# A helical minibinder against the small subunit of nitrite reductase

The site on the small subunit of an actinomycete NADH-dependent nitrite reductase poses a problem of mixed chemistry. A proline and a leucine offer nonpolar surface, but around them lie carboxylates, basic side chains and exposed backbone. A binder has to cover the hydrocarbon while giving any polar group it buries a partner to replace water.

The target sequence is: MSWVTVGHVRDLTPGEGRTFVVDGHQIAVFLLPDGSLRATAAVCPHKGGPLADGQIDSNVVVCPLHQYAFAFESGLCTTGEVEAVPVYAARLLNEEIHIRL

The starting binder, 87 residues long, is: SRRREVRAIRNWKRRLARKIRRRRPDPEALAAQLERVAEHFGEFDPELLREIARILRELLEEVEDDPDLRAGIRRAYRHVLELLAQI

Computed backbone of the complex, before any changes:
């Protein structure tokens, strides 16, 4: 597993996500209001919903299509019986976004 | 349940349009996202597929001056038409 650079923090808006395509993976990166990053697969495991367009708080992202919520920490669905979404370590280093794949 | 799904798609389109106006997405990521929504959300339901097609045409009107984004949206639209032709 290694860190890959996917973009710059200026590509993000606080309180929402953005999808990056990295080595064939679609990854949603979220910038929380406190300036920290979270990352999940961009594709909801339920029926392919666009997680980067979901509403967030400090703990979860809510898929916009069927409103299943997934914890940033574990990827587990907190609102129903849906398969977990992959999550990834994310960090800012010199204002660049790094994801560990 | 179809009525709830149509509402969810319309709400999503409004949110997506606002995000695009605020910050240009990666065209390839947008195209892939739109195709997956069409494939999974409209699977075997022509009324949902027609609603997705309508939303994609509306989105094209919102990104008039961006050929790469428009190309991706058009690609998703063609995918919807192909799915409709299979039903």
């Amino acid at each position: 597993m290694s860190w890959v650079t996917v973009g710059h923090v200026r590509d993000l808006t606080p309180g929402e996500g953005r999808t990056f395509v990295v080595d064939g993976h679609q990854i949603a990166v979220f910038l929380l209001p406190d300036g920290s990053l979270r990352a999940t697969a961009a594709v909801c495991p339920h029926k392919g919903g666009p997680l980067a367009d979901g509403q967030i708080d400090s703990n979860v992202v809510v898929c916009p299509l069927h409103q299943y919520a997934f914890a940033f920490e574990s990827g587990l669905c907190t609102t129903g019986e849906v398969e977990a979404v992959p999550v990834y370590a994310a960090r800012l280093l010199n204002e660049e976004i790094h994801i560990r794949l | 349940s179809r009525r709830r799904e149509v509402r969810a798609i319309r709400n999503w389109k409004r949110r997506l349009a606002r995000k695009i106006r605020r910050r240009r997405p990666d065209p390839e990521a947008l195209a892939a996202q739109l195709e997956r929504v069409a494939e999974h959300f409209g699977e075997f339901d022509p009324e949902l597929l027609r609603e997705i097609a309508r939303i994609l045409r509306e989105l094209l009107e919102e990104v008039e001056d961006d050929p790469d984004l428009r190309a991706g949206i058009r690609r998703a639209y063609r995918h919807v038409l192909e799915l409709l032709a299979q039903i």

Every structure here is a model, and every verdict on binding comes from prediction rather than measurement. The binder meets the target with its first two helices and the loop between them. All mutations are in the binder, and each mutant is made from and compared with the template, the best design up to that point.

## 1. A32H and V37I

Relative to the template, A32H with V37I is predicted to make a much poorer binder. His32, like the alanine before it, only grazes the target's Gln26. Val37 in helix 2 rests against the target's Pro50 and Leu65, whereas Ile37 keeps only Pro50. The binder's Phe41 also leaves the target's His66, although its Phe44 gains Lys47. Extra bulk may shift helix 2, but either mutation could be responsible.

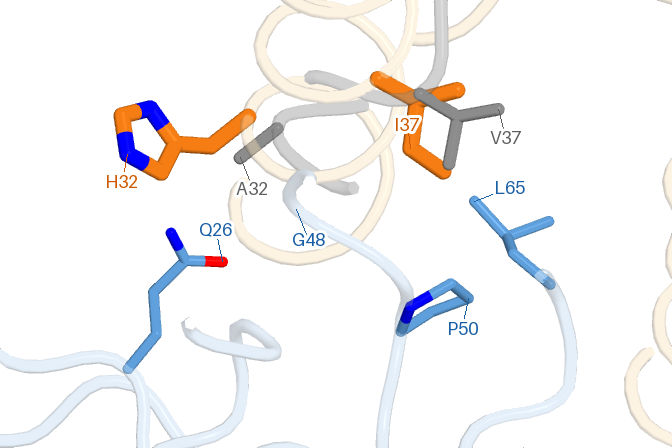
V37I and A32H near the target's Gln26, Pro50 and Leu65, with old side chains in gray, new ones in orange and target residues in blue. Each close-up shows one of several predicted models, with close polar atoms joined by dashes; the discussion ignores those that don't recur across predictions.

## 2. K19A and R24W

K19A and R24W may render the binder far less potent, and the mutant finds no reliable docking position. In the template, Lys19 of helix 1 lies against the target's Glu16, hydrogen-bonds to the backbone of Gly17 and Ala52, and forms a salt bridge with Asp53. Alanine can supply none of that polar chemistry. The loop residue Arg24 binds the target's Arg18 through its own backbone, so I suspect the lysine is the greater loss.

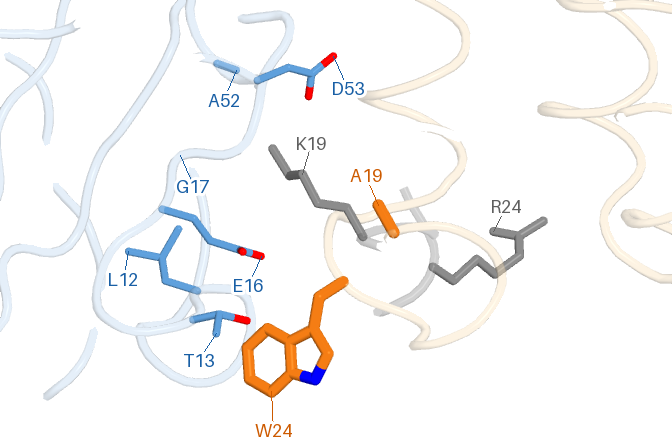
K19A and R24W, laid onto the template's pose, with the target's Glu16, Gly17, Ala52 and Asp53.

## 3. N11R and Q33K

For N11R with Q33K, the predicted comparison with the template reads better. Gln33 in helix 2 touches the target's Pro50 and hydrogen-bonds to Asp53. Lys33 lies against both and turns the neutral bond into a salt bridge. Position 11 goes from no stable contact to brushing the target's Gln67, so the new charge pair is the likelier explanation. The gain comes even though the binder's Val37 loses the target's Leu65. This mutant becomes the template.

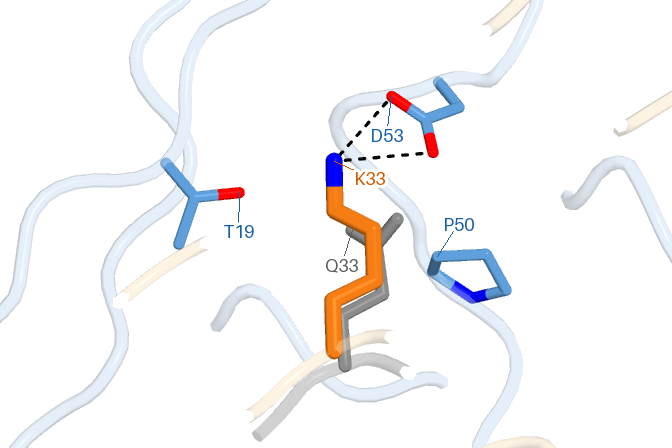
Q33K beside the target's Thr19, Pro50 and Asp53.

## 4. I9L and H40G

I9L and H40G together make a better predicted binder than the template. Leu9 just reaches the target's Leu65, where Ile9 had no steady contact, while Gly40 gives up most of the histidine's contact with the target's Lys47. Elsewhere, the binder's Arg15 settles against the target's Asp53 and its Ala32 against Gln26, though its Arg36 loses a hydrogen bond to Gln26. The local contacts hardly explain the gain, which may reflect a small reseating of the helices. Both mutations are carried forward.

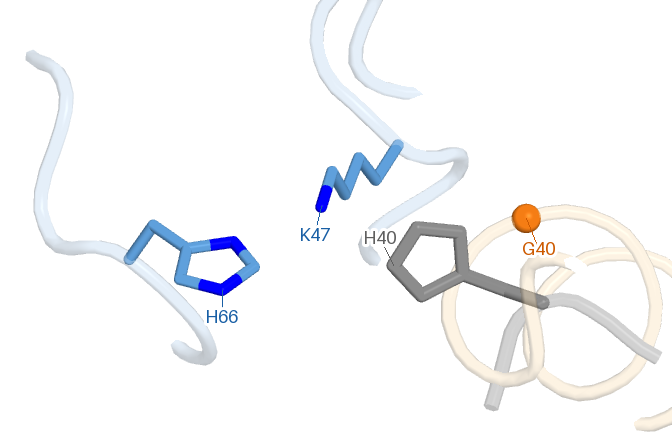
H40G with the target's Lys47 and His66.

## 5. E28V and G40D

E28V and G40D may leave the binder about as potent as the template. Val28 in helix 2 loosens the contact that Glu28 makes with the target's Val21, while Asp40 gains one with the target's Gly48. The aspartate forms no salt bridge with nearby Lys47, a reminder that opposite charges need suitable geometry to pair. The template is unchanged.

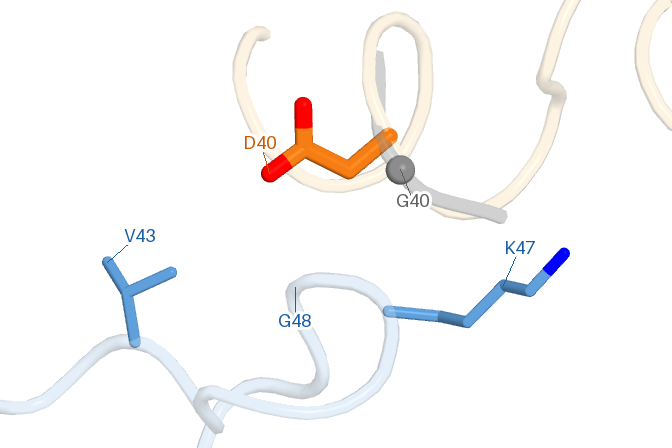
G40D among the target's Val43, Lys47 and Gly48.

## 6. K19R and G40R

With K19R and G40R, the prediction against the template comes out far worse. Arg19 keeps the lysine's polar contacts and adds a salt bridge to the target's Glu16 and a bond to the Asp53 backbone. Arg40 reaches the target's Pro45 backbone, Lys47 and Gly48. These additions do not explain the result. The binder's Arg15 loses its packing with the target's Asp53, and its Phe41 leaves His66, so the larger side chains may be accommodated at their neighbors' expense.

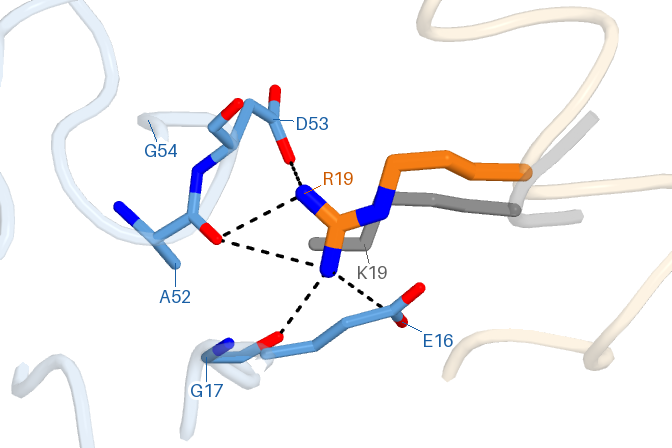
K19R with the target's Glu16, Gly17, Ala52 and Asp53.

## 7. R36A and L56A

Compared with the template, R36A plus L56A gives a better binder in the prediction. Ala36 in helix 2 still touches the target's Val43, so that contact does not need a long, charged side chain. Position 56, in helix 3, has no stable target contact before or after. Alanine's helix preference and smaller size may help at 36, but no new contact accounts for the gain, and an indirect effect from 56 is possible. This is the new template.

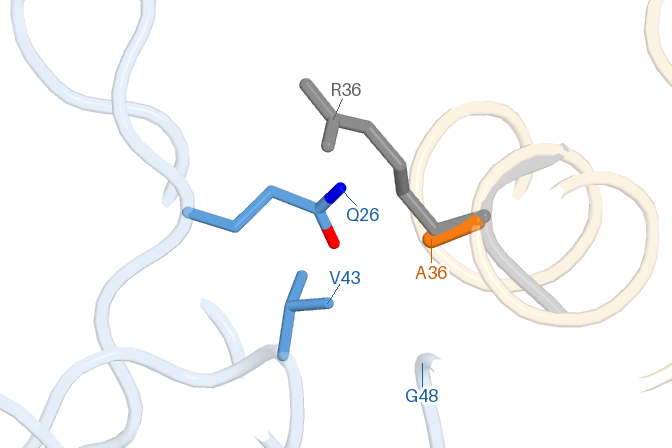
R36A with the target's Gln26, Val43 and Gly48.

## 8. G40E and F41W

G40E and F41W may make the binder less potent than the template. Glu40 lies against the target's Lys47 and Gly48, which glycine only skims. Trp41 covers the target's Leu65 and His66 as Phe41 does, but the main-chain hydrogen bond from position 41 to Lys47 is gone. Perhaps the larger ring, or the glutamate beside it, holds the two backbones apart.

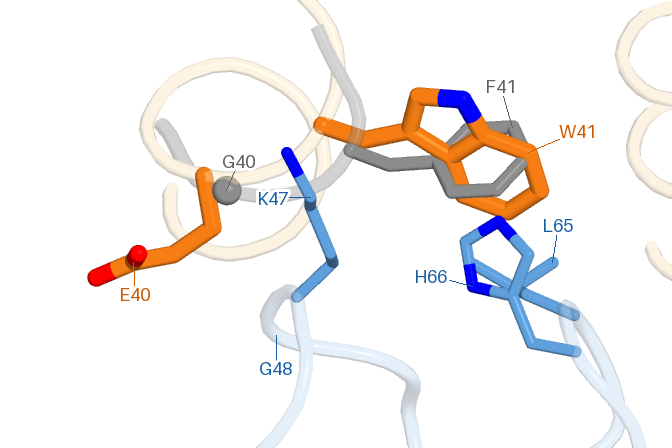
F41W and G40E with the target's Lys47, Gly48, Leu65 and His66.

## 9. R23Y and A29Y

For R23Y with A29Y, the computed verdict is far worse. From the binder's loop, Arg23 hydrogen-bonds to the target's Thr13 and to the backbone of Arg10 and Asp11. Tyr23 abandons this network and leans on the target's Arg18. In helix 2, Tyr29 trades alanine's contact with the target's Thr19 for Phe20 and Val21, including a bond to the Val21 backbone. The new aromatic contacts apparently cannot replace a guanidinium group and a close-fitting methyl.

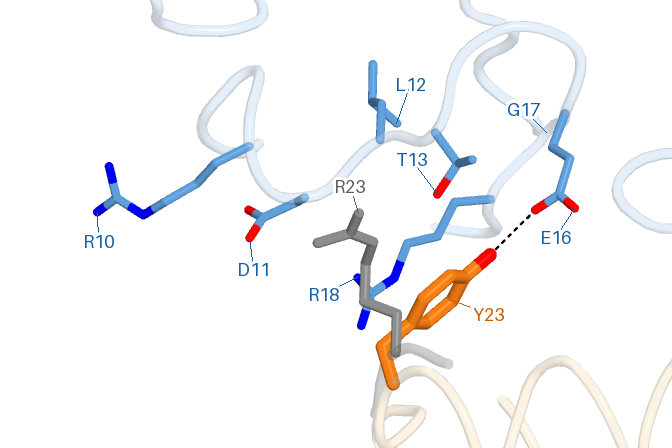
R23Y with the target's Arg10, Asp11, Thr13 and Arg18.

## 10. A8M and W12M

Relative to the template, A8M and W12M make a much poorer predicted binder. Trp12 in helix 1 suits this mixed surface: its ring covers the target's Pro50 and Leu65 while it hydrogen-bonds to Asp53. Met12 keeps those nonpolar contacts but has no donor for the carboxylate. Met8 extends alanine's contact with the target's Leu65 to His66, and the binder's Glu5 loses its bond to that histidine. The binder's Lys19 also loses the target's Glu16 and Ala52, suggesting a disturbance along the helix.

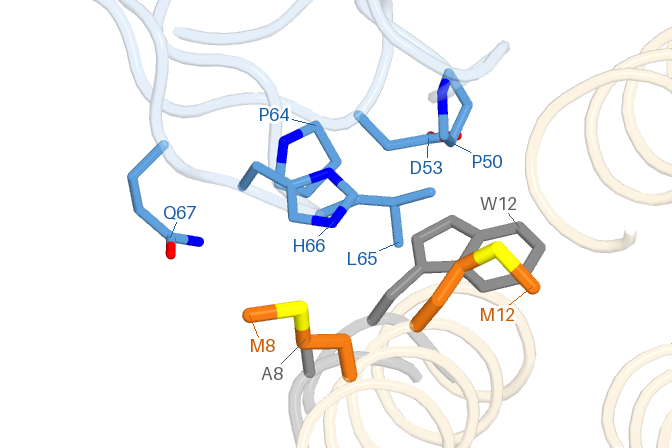
W12M and A8M with the target's Pro50, Asp53, Leu65 and His66.

## 11. D26T and V37H

D26T with V37H may render the binder far less potent. The binder's loop position 26 only skims the target's Arg18 with either side chain. His37 touches the target's Leu65 instead of Pro50, the binder's Lys33 no longer rests against Asp53, and its Ala32 loses a backbone bond to Gln26. As with isoleucine, a residue larger than valine may unseat helix 2, though neither substitution is tested alone.

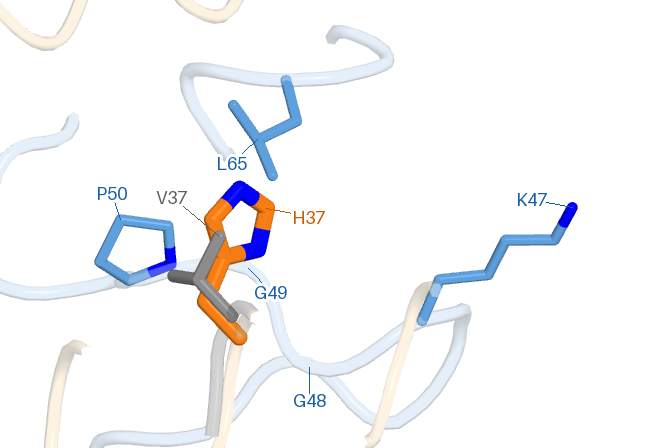
V37H with the target's Gly48, Pro50 and Leu65.

## 12. L9I and R11Q

Set against the template, L9I with R11Q is predicted to be roughly equivalent. Ile9 grazes the target's Leu65 just as leucine does, and Gln11 drops a marginal contact with the target's Gln67. Both positions in helix 1 look peripheral, which supports Lys33 as the useful change in mutant 3. The template keeps Leu9 and Arg11.

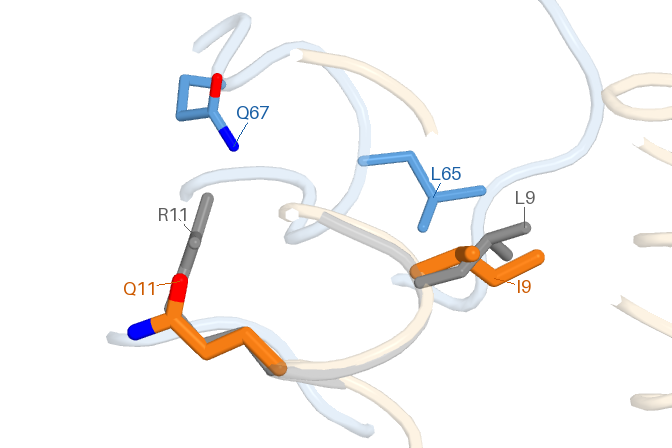
L9I and R11Q near the target's Leu65 and Gln67.

## 13. R15V and P25Y

R15V and P25Y are expected to make a poorer binder than the template. Val15 still touches the target's Asp53 but cannot reproduce arginine's hydrogen bond to its backbone, and valine is also less at home in a helix. Tyr25 gains a bond to Asp53, where the loop proline merely brushes the target's Arg18. That apparently does not compensate, and the binder's Trp12 also slips off the target's Leu65.

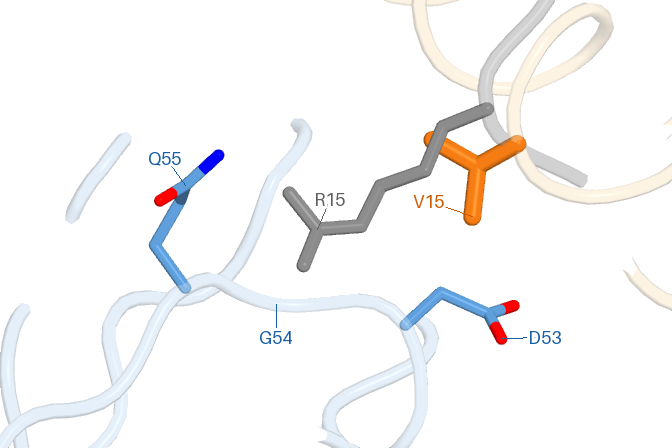
R15V beside the target's Asp53, Gly54 and Gln55.

## 14. L16A and A36G

L16A and A36G may leave the binder less potent. Position 16 in helix 1 has only a glancing contact with the target's Asp53 either way. Gly36 loses the target's Val43 and scarcely reaches Gly48, and the binder's Ala32 loses its backbone bond to Gln26. The methyl group at 36 may be worth keeping, although removing the leucine could also loosen the binder's own fold.

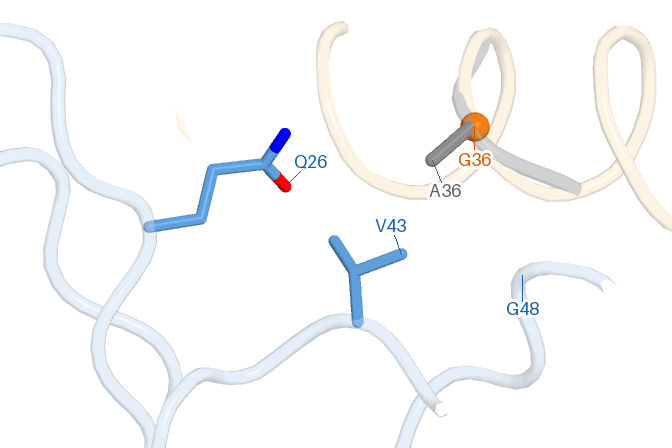
A36G with the target's Gln26, Val43 and Gly48.

## 15. W12R and A32N

For W12R with A32N, the modelled result is far worse, with no dependable arrangement of the complex. Arginine could in principle pair with the target's Asp53, but it lacks the broad ring that Trp12 lays over Pro50 and Leu65. Asn32 replaces an alanine that sits against the target's Gln26, and may contribute. Together with the methionine mutant, this suggests that position 12 needs both a ring and a donor.

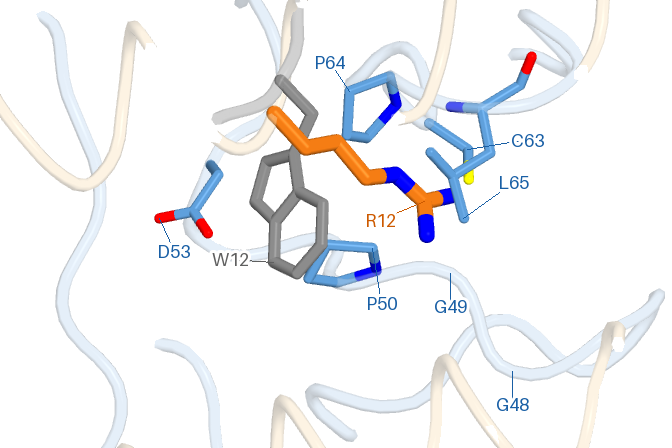
W12R, laid onto the template's pose, with the target's Pro50, Asp53, Pro64 and Leu65.

## 16. A32L and G40H

A32L with G40H makes a binder predicted to be about equivalent to the template. Leu32 stays against the target's Gln26 and adds Val21, but lacks alanine's backbone bond. His40 contacts the target's Lys47 and Gly48 more fully than glycine. The added surface brings no clear benefit, and the template stands. Position 32 evidently can take a larger residue, and glycine is not essential at 40.

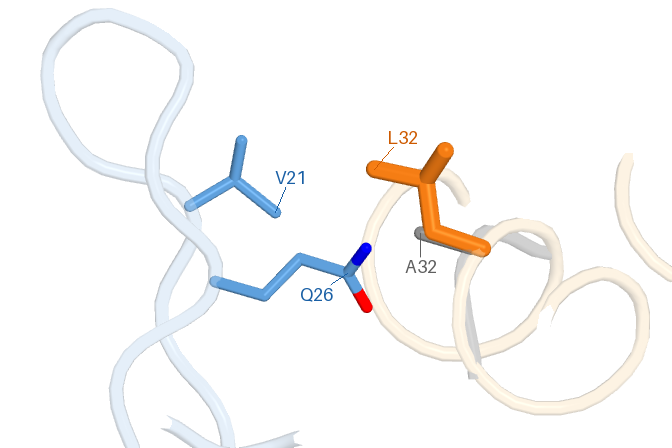
A32L with the target's Val21 and Gln26.

## 17. A29Y and K33L

A29Y and K33L may render the binder much less potent than the template. Leu33 keeps the target's Pro50 but forfeits the salt bridge to Asp53. Tyr29 stays on the target's Thr19 this time, while the binder's loop loses the bonds from Arg23 to the target's Thr13 and from Arg24 to Arg18. Both mutants containing Tyr29 fare badly, so crowding is plausible, but each also removes an important-looking positive charge.

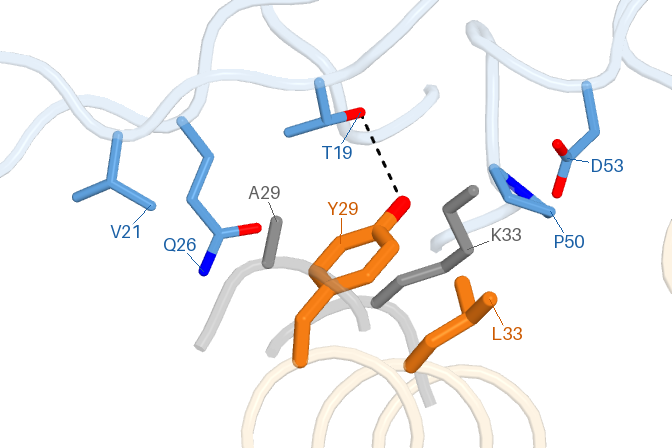
K33L and A29Y with the target's Thr19, Pro50 and Asp53.

## 18. R23E and A36P

With R23E and A36P, the predicted comparison reads worse. Glu23 forms a salt bridge with the target's Arg18, but it loses arginine's hydrogen bonds and puts a negative charge next to Asp11. Pro36 keeps the target's Val43 and adds Gly48, yet proline has no amide hydrogen and may strain helix 2. The binder's Ala32 loses its backbone bond to the target's Gln26.

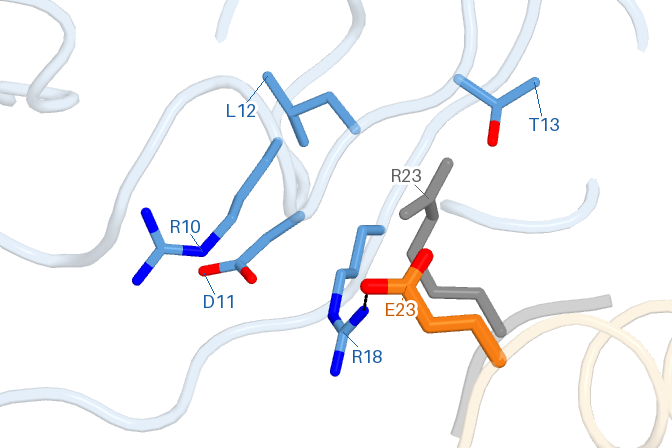
R23E with the target's Arg10, Asp11, Thr13 and Arg18.

## 19. L16M and R23P

Relative to the template, L16M and R23P make a far poorer predicted binder, for which no convincing complex emerges. Leu16 has little contact with the target, and methionine is a conservative replacement. Pro23 removes the side chain that binds the target's Arg10, Asp11 and Thr13, and it constrains the loop. It is the likelier cause, since every mutant lacking Arg23 falls behind.

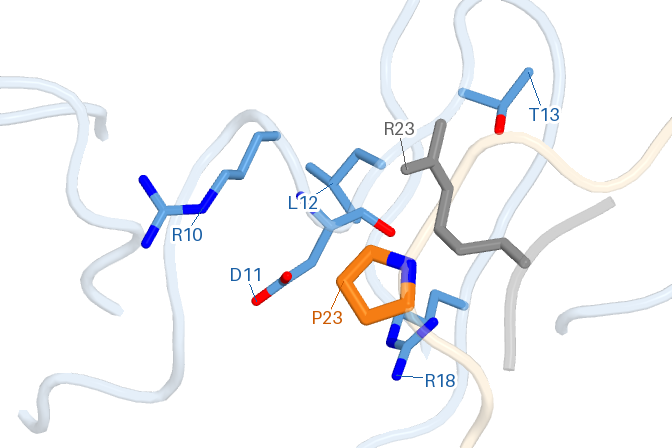
R23P, laid onto the template's pose, with the target's Arg10, Asp11, Leu12 and Thr13.

## The final design and what the site favors

The best design is mutant 7, which carries I9L, N11R, Q33K, H40G, R36A and L56A. It is predicted to bind far better than the start, with a confidently modelled interface.

Its sequence is: SRRREVRALRRWKRRLARKIRRRRPDPEALAAKLEAVAEGFGEFDPELLREIARIARELLEEVEDDPDLRAGIRRAYRHVLELLAQI

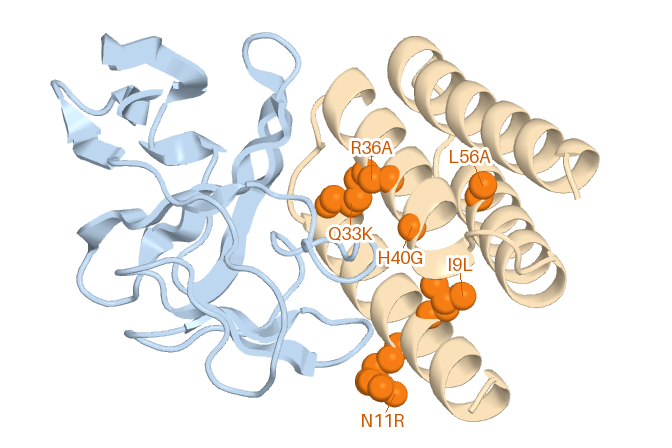
The whole final complex, with the target in pale blue, the binder in pale orange and side chains that differ from the start as orange spheres.

Because the mutations come in pairs, the preferences at single positions are inferences. The predictions favor surrounding the target's Asp53 with donors: the binder's Trp12, Arg15, Lys19 and Lys33. Tryptophan also covers the target's Pro50 and Leu65, joined on that patch by the binder's Ala8, Val37 and Phe41. In the binder's loop, they favor Arg23, whose guanidinium suits the backbone and side-chain acceptors around the target's Asp11.

Along the binder's helix 2, the predictions favor small residues, with alanine at 29 and 36 facing the target's Thr19 and Val43. Binder positions 9, 11, 28, 32 and 40 accept some variation. The changes to avoid are removing the donors, enlarging binder positions 8, 19, 29, 37 or 41, and putting glycine or proline at 36. At this site, added contacts do not by themselves improve predicted binding, and keeping the polar network intact appears to matter more.